Antibody Fv variants against a Taibaiella TlpA family protein disulfide reductase

The binder, an antibody Fv, covered a target surface of loops and adjoining helices, where a tryptophan and small hydrophobic side chains lay among charged ones. The target was a TlpA family protein disulfide reductase from Taibaiella, possibly a single domain of it. All structures and binding effects here were computed, and none were measured.

Target sequence: MSKESVAVFFINLMLNLKKFSEFRTFADIWQDFWTLFYSVNITDMKRILALATGLFLTVMAHAQTAELPETTIKDVNNGKKVAFNQTFEKGKVTVVSFWATWCVPCKKEIKNIREKLTDWKKEADFNYMTVSIDESRAEGLVRSYAKSQGWDFPYYIDANSDLKRSLNFQNVPFTIIVDKTGKVVFMHTGYEEGGEEEVFAKVKELSAK

Starting Fv: VH: EVQLVESGGGLVQPGGSLRLSCAASEFTSSNSGMSWVRQAPGKGLEWVSVIYYDGRTYYADSVKGRFTISRDNSKNTLYLQMNSLRAEDTGVYYCARDISFAILYWGQGTLVTVSS VL: DIQMTQSPSSLSASVGDRVTITCQASQDDIYFFNWYQQKPGKAPKLLIFDADVLLTGVPSRFSASGSGTDFTFTISSLQPEDIATYYCHQSDELTSTFGQGTRLEIK

This is the structural model for those sequences.
Amino acid sequence: MSKESVAVFFINLMLNLKKFSEFRTFADIWQDFWTLFYSVNITDMKRILALATGLFLTVMAHAQTAELPETTIKDVNNGKKVAFNQTFEKGKVTVVSFWATWCVPCKKEIKNIREKLTDWKKEADFNYMTVSIDESRAEGLVRSYAKSQGWDFPYYIDANSDLKRSLNFQNVPFTIIVDKTGKVVFMHTGYEEGGEEEVFAKVKELSAK
Amino acid sequence: EVQLVESGGGLVQPGGSLRLSCAASEFTSSNSGMSWVRQAPGKGLEWVSVIYYDGRTYYADSVKGRFTISRDNSKNTLYLQMNSLRAEDTGVYYCARDISFAILYWGQGTLVTVSS
Amino acid sequence: DIQMTQSPSSLSASVGDRVTITCQASQDDIYFFNWYQQKPGKAPKLLIFDADVLLTGVPSRFSASGSGTDFTFTISSLQPEDIATYYCHQSDELTSTFGQGTRLEIK
């Protein structure tokens, strides 16, 4: 394994550790680390370990401070652009559902959440919003859908996919919970019937603090 | 605001071939597609084919094996290659843009006549 | 292919009448269901998507409902400009099918 291959390996290792819940990459990283360790001499090992340690500490620091992106999104109801990190209310937990007009399980999840939202807000003080990942040509469909459903919570569109990239998710349904301090503390991909109850259980825990 | 402009229609003999073209803008997502929809004179709409952003193609049973949908992204052009044409293929062919599995934008149509 | 049986095939009604058009799918594997209006000599246009969602700019007298295999399109109070042929349309995220159409005329 060349020195260049070693550097690329550690950089990829550090970038993959930025993702929460990527447990399946740890085994691969461990195996590759042993392969690398066996192929270099003692002097090169010290340099490689120093670089790996610095990269690991940097990645761990970023993982511990998962702040909201400043990415621009658009309020579908009024057409105004806003920075995503300015859509949350400090001191309140916020749930964000990412969806699309073509996403059947997303619509089912949001409908189930909306049906429970009045009762849930009696139990915990929190905000709910949606962000569509539909393209700009579909903004009218997003607006028509939101109005047809009687959404009385904020709804936005990430038409250029900048927020999707900043949060590094690939698929909807995707749900995050932002704590009272503005940090993302929960992420979940997909939806199964009843899965919204896990989200609310986490909201209650975070709101009590 | 989206403009779809079809061309290539005309008169062709049964068993012949024809290639339709549609000037269109680029794709943006995997659920975005371009479709061909046809309408025989005085008859209803018949979905013909779709190509999605990721290159997947699907066809109505009535045209499978005879028609091929394709695109050239460098020219922003959608194509329908029609082979082994039959009289029942006569009609106006619309180019269409599918957004979220609904046809949101339609072209003006181009007439294909299959007759001896 | 999923078959869409649209009823009636033609309909005459008076201005102010309530008009109802139905579509029945041969299977319940329908993920998206849409309604289109086509005026004589024109390309079709989308009125309603996702079974019951009215597009912005479409008059509120138009509505639709349905799930599973049974879908309904309604004009609550027919107007002269509503003369058109109406089509239902389904997608299973792969292919699409239109109903045969309902030609609507004013008495």

Numbering is sequential along each chain, with no antibody scheme applied. Each variant was compared with the parent, the best design at that point.

1. The heavy chain took T to N at position 28 and N to L at 31 in CDR-H1, with R to S at 97 and S to G at 100 in CDR-H3. T28 had hydrogen-bonded to target E135 and R137, N31 and R97 had lain against target W102 and R137 respectively, and S100 had hydrogen-bonded to target T101. The modelled interface after these substitutions was plausibly far less stable. No reliable pose emerged, perhaps because so many polar contacts were altered together.

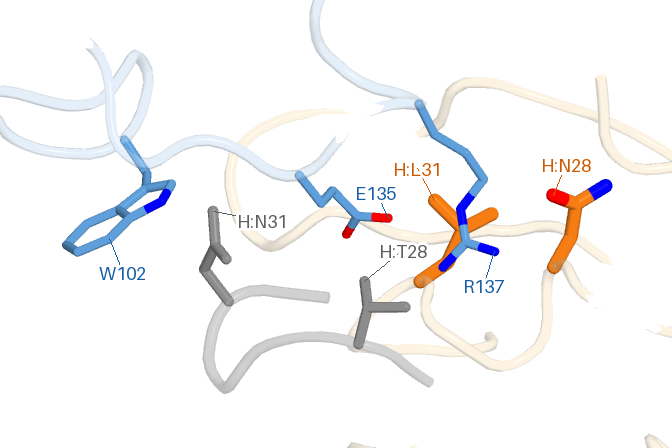
Heavy-chain N to L at 31 and T to N at 28, overlaid on the parent's pose, with old side chains gray, new ones orange and target W102, E135 and R137 blue. Dashes in these pictures mark polar contacts in a single prediction; the text follows the consensus of the predictions, so the two can differ.

2. The heavy chain took S to E at position 30 (CDR-H1), which had no steady contact, and I to L at 99 (CDR-H3), which had rested on target A138. Predicted binding verdict: much worsened. The variant could not be placed with confidence, leaving no contacts to explain why.

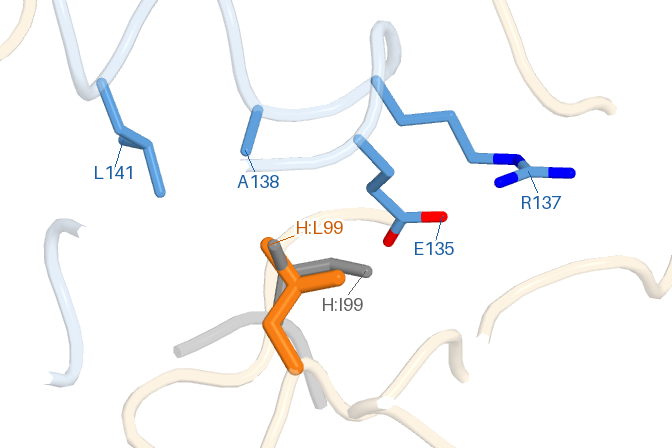
Heavy-chain I to L at 99, with target E135, R137, A138 and L141.

3. Heavy-chain S to E at position 30 was paired with light-chain L to E at 94 (CDR-L3). Neither old residue had touched the target consistently. As a result of the pair, predicted affinity increased, and this variant became the parent. Neither glutamate made a steady contact, so the contacts did not explain the gain. E30 alone was evidently not enough to cause variant 2's loss.

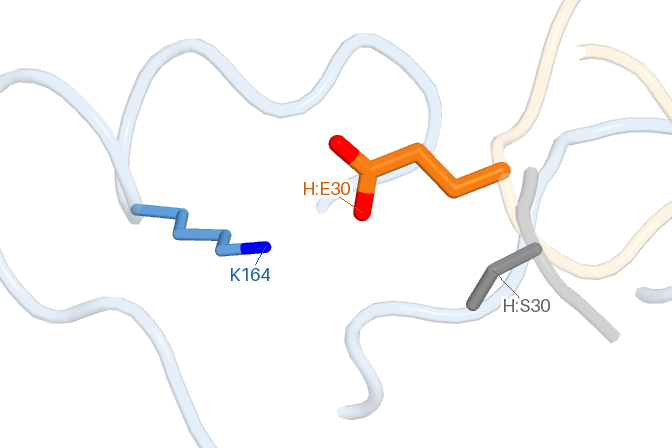
Heavy-chain S to E at 30, with target K164.

4. The heavy chain took E to D at position 30, still without a steady partner, and S to W at 100, which had hydrogen-bonded to target T101 and lain against W102. The modelled interface was plausibly far less stable afterwards. No dependable pose was found. Tryptophan lacks the serine hydroxyl and may have been too large for that spot, though it was not tested alone.

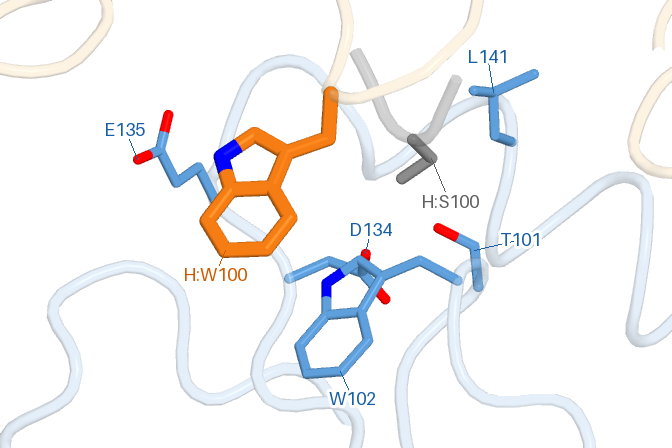
Heavy-chain S to W at 100, with target T101, W102, D134, E135 and L141.

5. Heavy-chain F to L at position 101 (CDR-H3) came with light-chain Y to T at 31 (CDR-L1), F to Y at 49 (framework) and D to A at 50 (CDR-L2). The aromatic residues had contacted target W102, V104 and L141 respectively, and D50 had formed a salt bridge with target K107. Predicted binding verdict: much worsened. The pose became uncertain, possibly because aromatic packing and a charge pair were removed together.

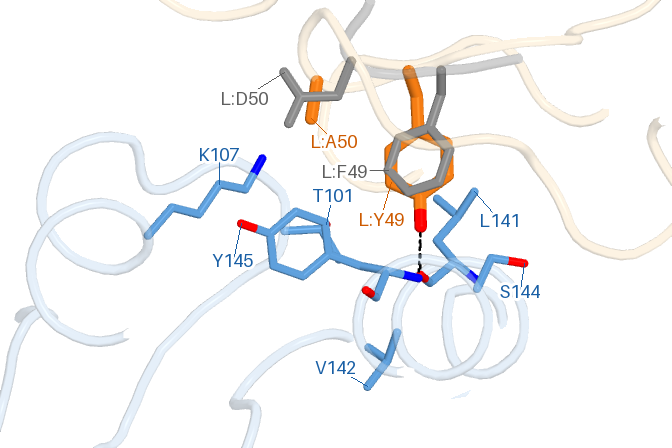
Light-chain F to Y at 49 and D to A at 50, with target T101, K107, L141, S144 and Y145.

6. Heavy-chain N to Q at position 31, S to R at 32 and I to L at 99 accompanied light-chain V to W at 53 (CDR-L2). N31 had met target W102, S32 had grazed E135, I99 had touched R137, A138 and L141, and V53 had sat against helical S144, Y145 and S148. As a result, predicted affinity decreased sharply. No clear binding position remained; the much larger arginine and tryptophan may have crowded the interface.

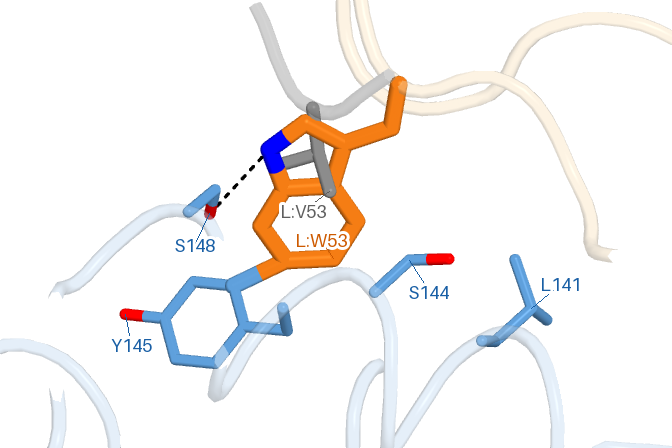
Light-chain V to W at 53, with target L141, S144, Y145 and S148.

7. Heavy-chain S to R at position 29 and N to G at 31, both in CDR-H1, came with light-chain F to I at 33 (CDR-L1) and L to R at 54 (CDR-L2). S29 had brushed target E135, N31 had contacted W102, F33 had no steady partner, and L54 had skimmed S144. The modelled interface was plausibly more stable, and this variant became the parent. R29 lay along target E135 and hydrogen-bonded to S161 and the A159 backbone. G31 only grazed W102, while heavy-chain E30 now rested on it; the light-chain substitutions added no contacts. Arginine's reach or a more flexible CDR-H1 may have helped, but neither was isolated.

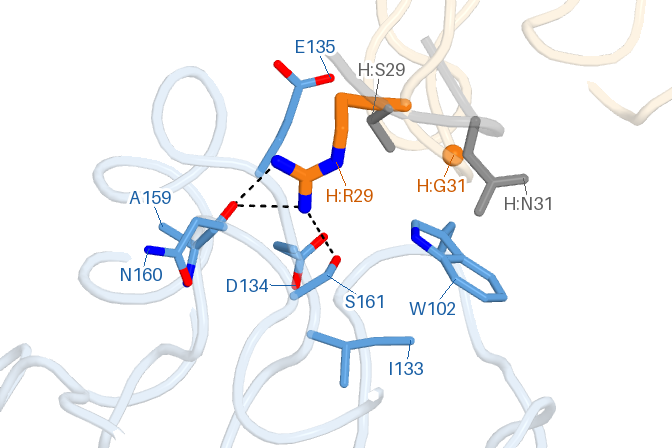
Heavy-chain S to R at 29 and N to G at 31, with target W102, E135, A159 and S161.

8. Heavy-chain R to S at position 29, R to N at 97 and L to S at 104 (CDR-H3) joined light-chain F to V at 32 (CDR-L1). R29 had reached target E135, A159 and S161, R97 had lain against R137, L104 against L141, and F32 against W102 and V104. Predicted binding verdict: much worsened. S29 and N97 hydrogen-bonded to target E135 and R137 respectively, and heavy-chain E26 gained a salt bridge to R137 as S25 lost its bond there. However, S104 hardly reached L141 and V32 lost steady contact. The new polar bonds probably could not replace that hydrophobic packing.

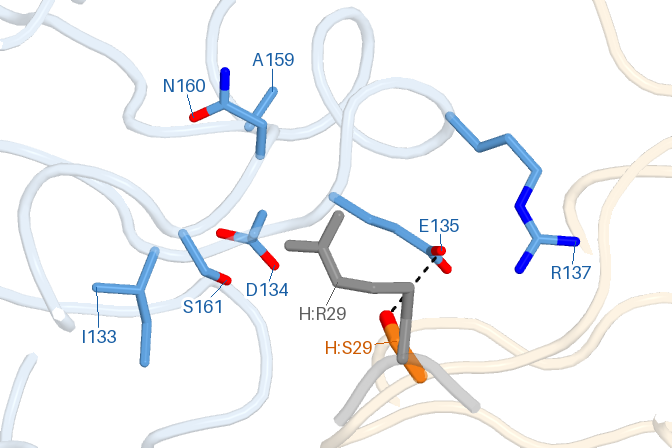
Heavy-chain R to S at 29, with target E135, R137, A159 and S161.

9. Heavy-chain R to G at position 29 was paired with light-chain R to L at 54. R29 had contacted target E135, A159 and S161, while R54 had only brushed S144. Predicted affinity held about level as a result, and the parent was kept. G29 lost the hydrogen bonds, L54 still skimmed S144, and heavy-chain Y105 gained contact with target R137. The arginines thus seemed dispensable, suggesting that variant 7 owed more to heavy-chain G31 or light-chain I33.

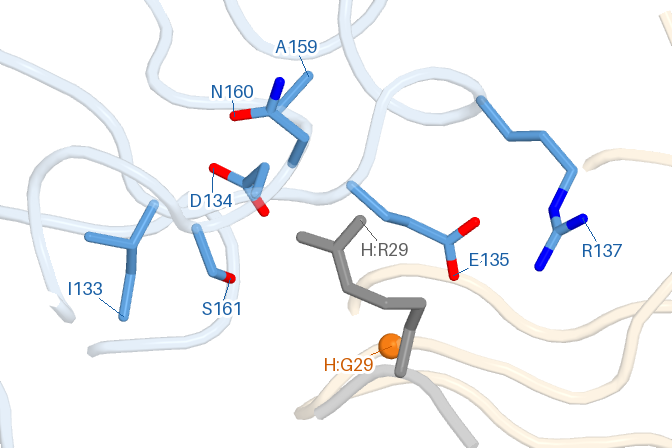
Heavy-chain R to G at 29, with target E135, R137, A159 and S161.

10. Position 32 changed in both chains: heavy-chain S to Y and light-chain F to Y. The serine had grazed target E135 and R137, and the phenylalanine had rested on W102 and V104. The modelled interface was plausibly far less stable afterwards. Heavy-chain Y32 contacted target W102, E135 and A138 and hydrogen-bonded to D134 and the E135 backbone, but light-chain Y32 scarcely reached W102 and V104. As in variant 8, weaker packing on that hydrophobic patch may have outweighed the new bonds.

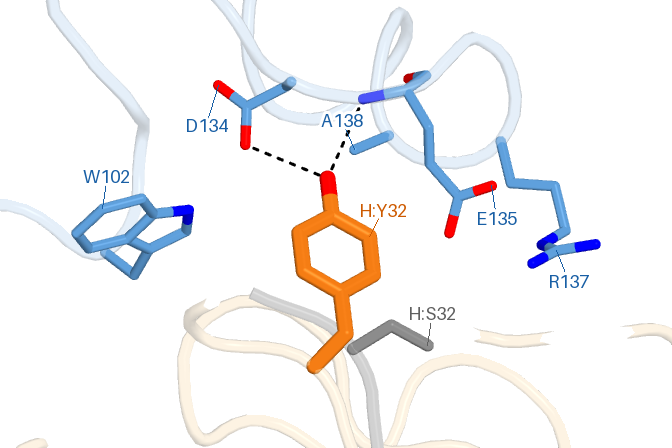
Heavy-chain S to Y at 32, with target W102, D134, E135, R137 and A138.

11. Heavy-chain E to W at position 30 and L to Y at 104 came with light-chain V to N at 53 and T to S at 56 (CDR-L2). E30 had touched target W102, L104 had met L141, V53 had covered S144, Y145 and S148, and T56 had hydrogen-bonded to S144. Predicted binding verdict: much worsened. No trustworthy pose resulted. Added bulk and a polar replacement for valine were both possible causes.

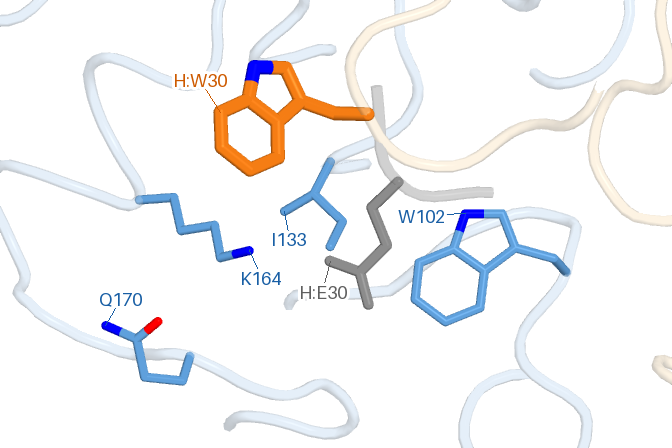
Heavy-chain E to W at 30, overlaid on the parent's pose, with target W102, I133, K164 and Q170.

12. Heavy-chain G to S at position 31, S to A at 32 and S to N at 100 accompanied light-chain V to F at 53. G31 had skimmed target W102, S32 had brushed E135 and R137, S100 had hydrogen-bonded to T101, and V53 had lain on the helix around Y145. As a result, predicted affinity decreased steeply. The placement was unreliable; positions 100 and 53 may have lacked room for larger side chains.

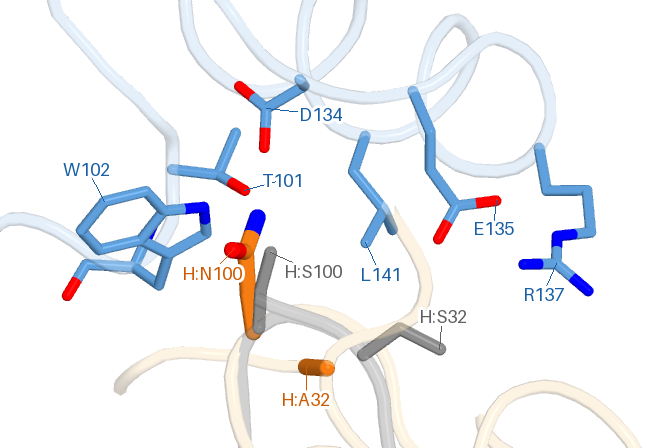
Heavy-chain S to N at 100 and S to A at 32, overlaid on the parent's pose, with target T101, W102, E135 and R137.

13. The heavy chain took S to T at position 32, which had grazed target E135 and R137, and R to K at 97, which had lain against R137 despite their like charges. The modelled interface was plausibly far less stable afterwards. K97 stayed against R137 and gained a salt bridge to target E135, which T32 only brushed, while light-chain F32 lost W102. That loss may have mattered, as might arginine's flat guanidinium group, which can stack on another arginine.

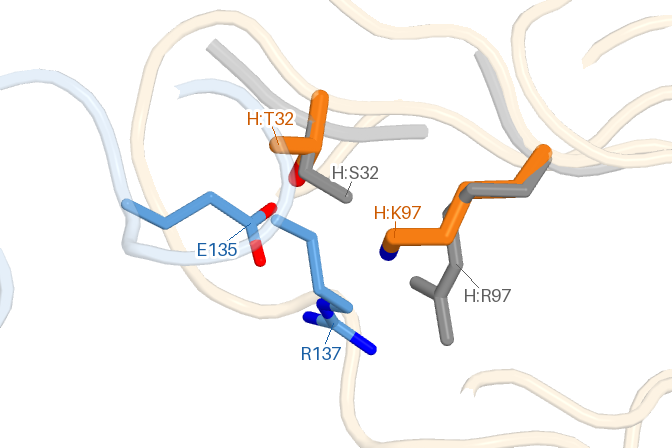
Heavy-chain R to K at 97 and S to T at 32, with target E135 and R137.

14. The heavy chain took R to N at position 29 and R to Q at 97, which had contacted target E135, A159 and S161, and target R137, respectively. Predicted binding verdict: worsened. N29 made only glancing contacts. Q97 and the heavy-chain F27 backbone hydrogen-bonded to R137, but heavy-chain S25 and E26 lost their bonds to it, and E30 left W102. Since variant 9 had tolerated losing R29, position 97 was the likelier cause.

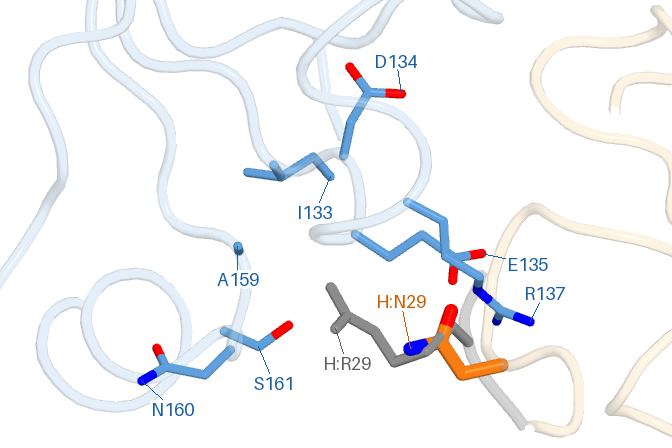
Heavy-chain R to N at 29, with target E135, R137, A159 and S161.

15. Heavy-chain Y to A at position 58 (CDR-H2) and I to L at 99 came with light-chain A to T at 51 (CDR-L2) and S to A at 91 (CDR-L3). Only I99 had steadily touched the target, at R137, A138 and L141. As a result, predicted affinity increased, and this variant became the parent. L99 contacted E135, R137 and A138, while the others remained out of contact and could have acted indirectly. Leucine had also appeared in variants 2 and 6, so its effect probably depended on the surrounding sequence.

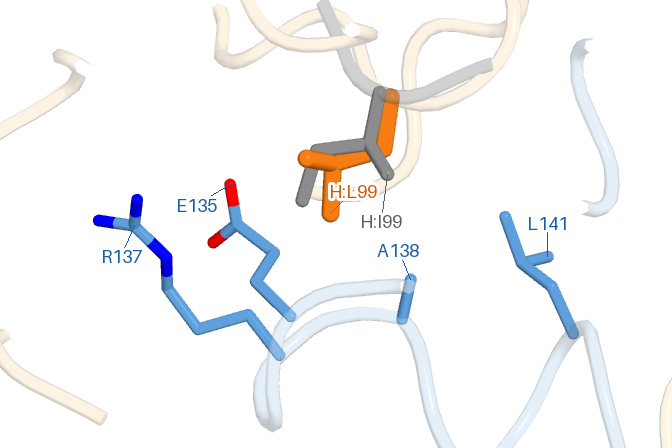
Heavy-chain I to L at 99, with target E135, R137, A138 and L141.

16. Heavy-chain L to Y at position 99 and L to W at 104 joined light-chain V to N at 53 and L to H at 55 (CDR-L2). L99 had rested on target E135, R137 and A138, L104 on L141 and V53 on S144, Y145 and S148; L55 had skimmed L141 and S144. The modelled interface was plausibly far less stable afterwards. No convincing pose was found, perhaps because larger or more polar groups fitted poorly along the target helix.

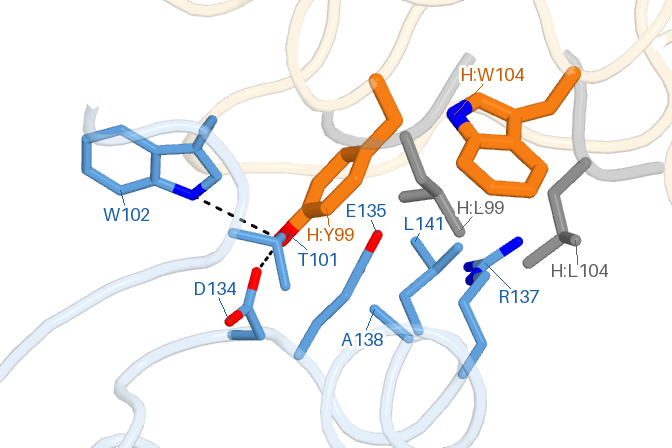
Heavy-chain L to Y at 99 and L to W at 104, with target E135, R137, A138 and L141.

17. Heavy-chain S to T at position 100 and L to F at 104 came with light-chain Y to S at 31 and F to Y at 49. S100 had contacted target T101 and W102, L104 had met L141, Y31 had covered V104, and F49 had touched L141 and S144. Predicted binding verdict: much worsened. The pose was unresolved. Lost cover on V104 or crowding near T101 and L141 could each have contributed.

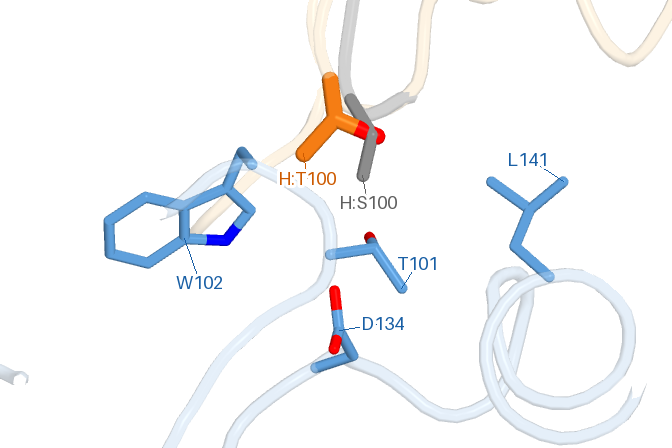
Heavy-chain S to T at 100, overlaid on the parent's pose, with target T101, W102, D134 and L141.

The best design was variant 15, which also carried the substitutions of variants 3 and 7. It was predicted to bind far better than the starting Fv, with a confidently modelled interface.

Final Fv: VH: EVQLVESGGGLVQPGGSLRLSCAASEFTREGSGMSWVRQAPGKGLEWVSVIYYDGRTAYADSVKGRFTISRDNSKNTLYLQMNSLRAEDTGVYYCARDLSFAILYWGQGTLVTVSS VL: DIQMTQSPSSLSASVGDRVTITCQASQDDIYFINWYQQKPGKAPKLLIFDTDVRLTGVPSRFSASGSGTDFTFTISSLQPEDIATYYCHQADEETSTFGQGTRLEIK

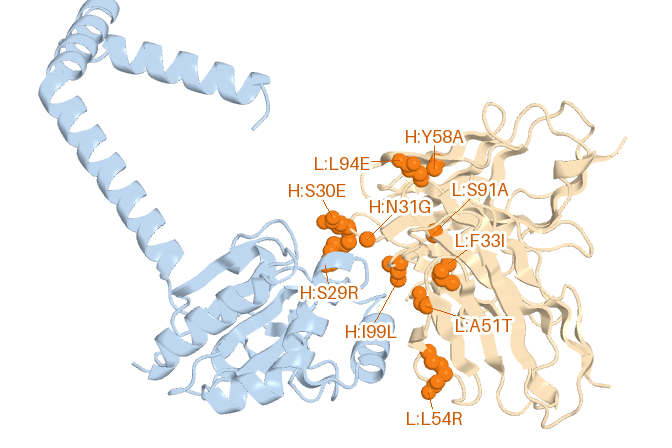
The whole final complex, with the target pale blue, the binder pale orange and side chains that differ from the start as orange spheres.

The predictions favored aromatic cover for target W102 and V104, from heavy-chain F101 and light-chain Y31 and F32, with a small heavy-chain S100 bonding to target T101. Along the target helix, they favored heavy-chain L104 and light-chain F49 on L141, a compact light-chain V53 near Y145, and light-chain T56 bonding to S144. Light-chain D50 supplied an acid for target K107. Around target E135 and R137, the best design combined heavy-chain R97 and L99 with hydrogen bonds from S25 and E26, and a CDR-H1 carrying E30 and G31; position 29 accepted arginine or glycine.

The predictions disfavored variants that replaced heavy-chain R97, S100 or L104, enlarged heavy-chain S32, or changed light-chain F32 or V53, although all of these were tested alongside other substitutions. Trading hydrophobic packing for extra hydrogen bonds or salt bridges was the recurring pattern to avoid.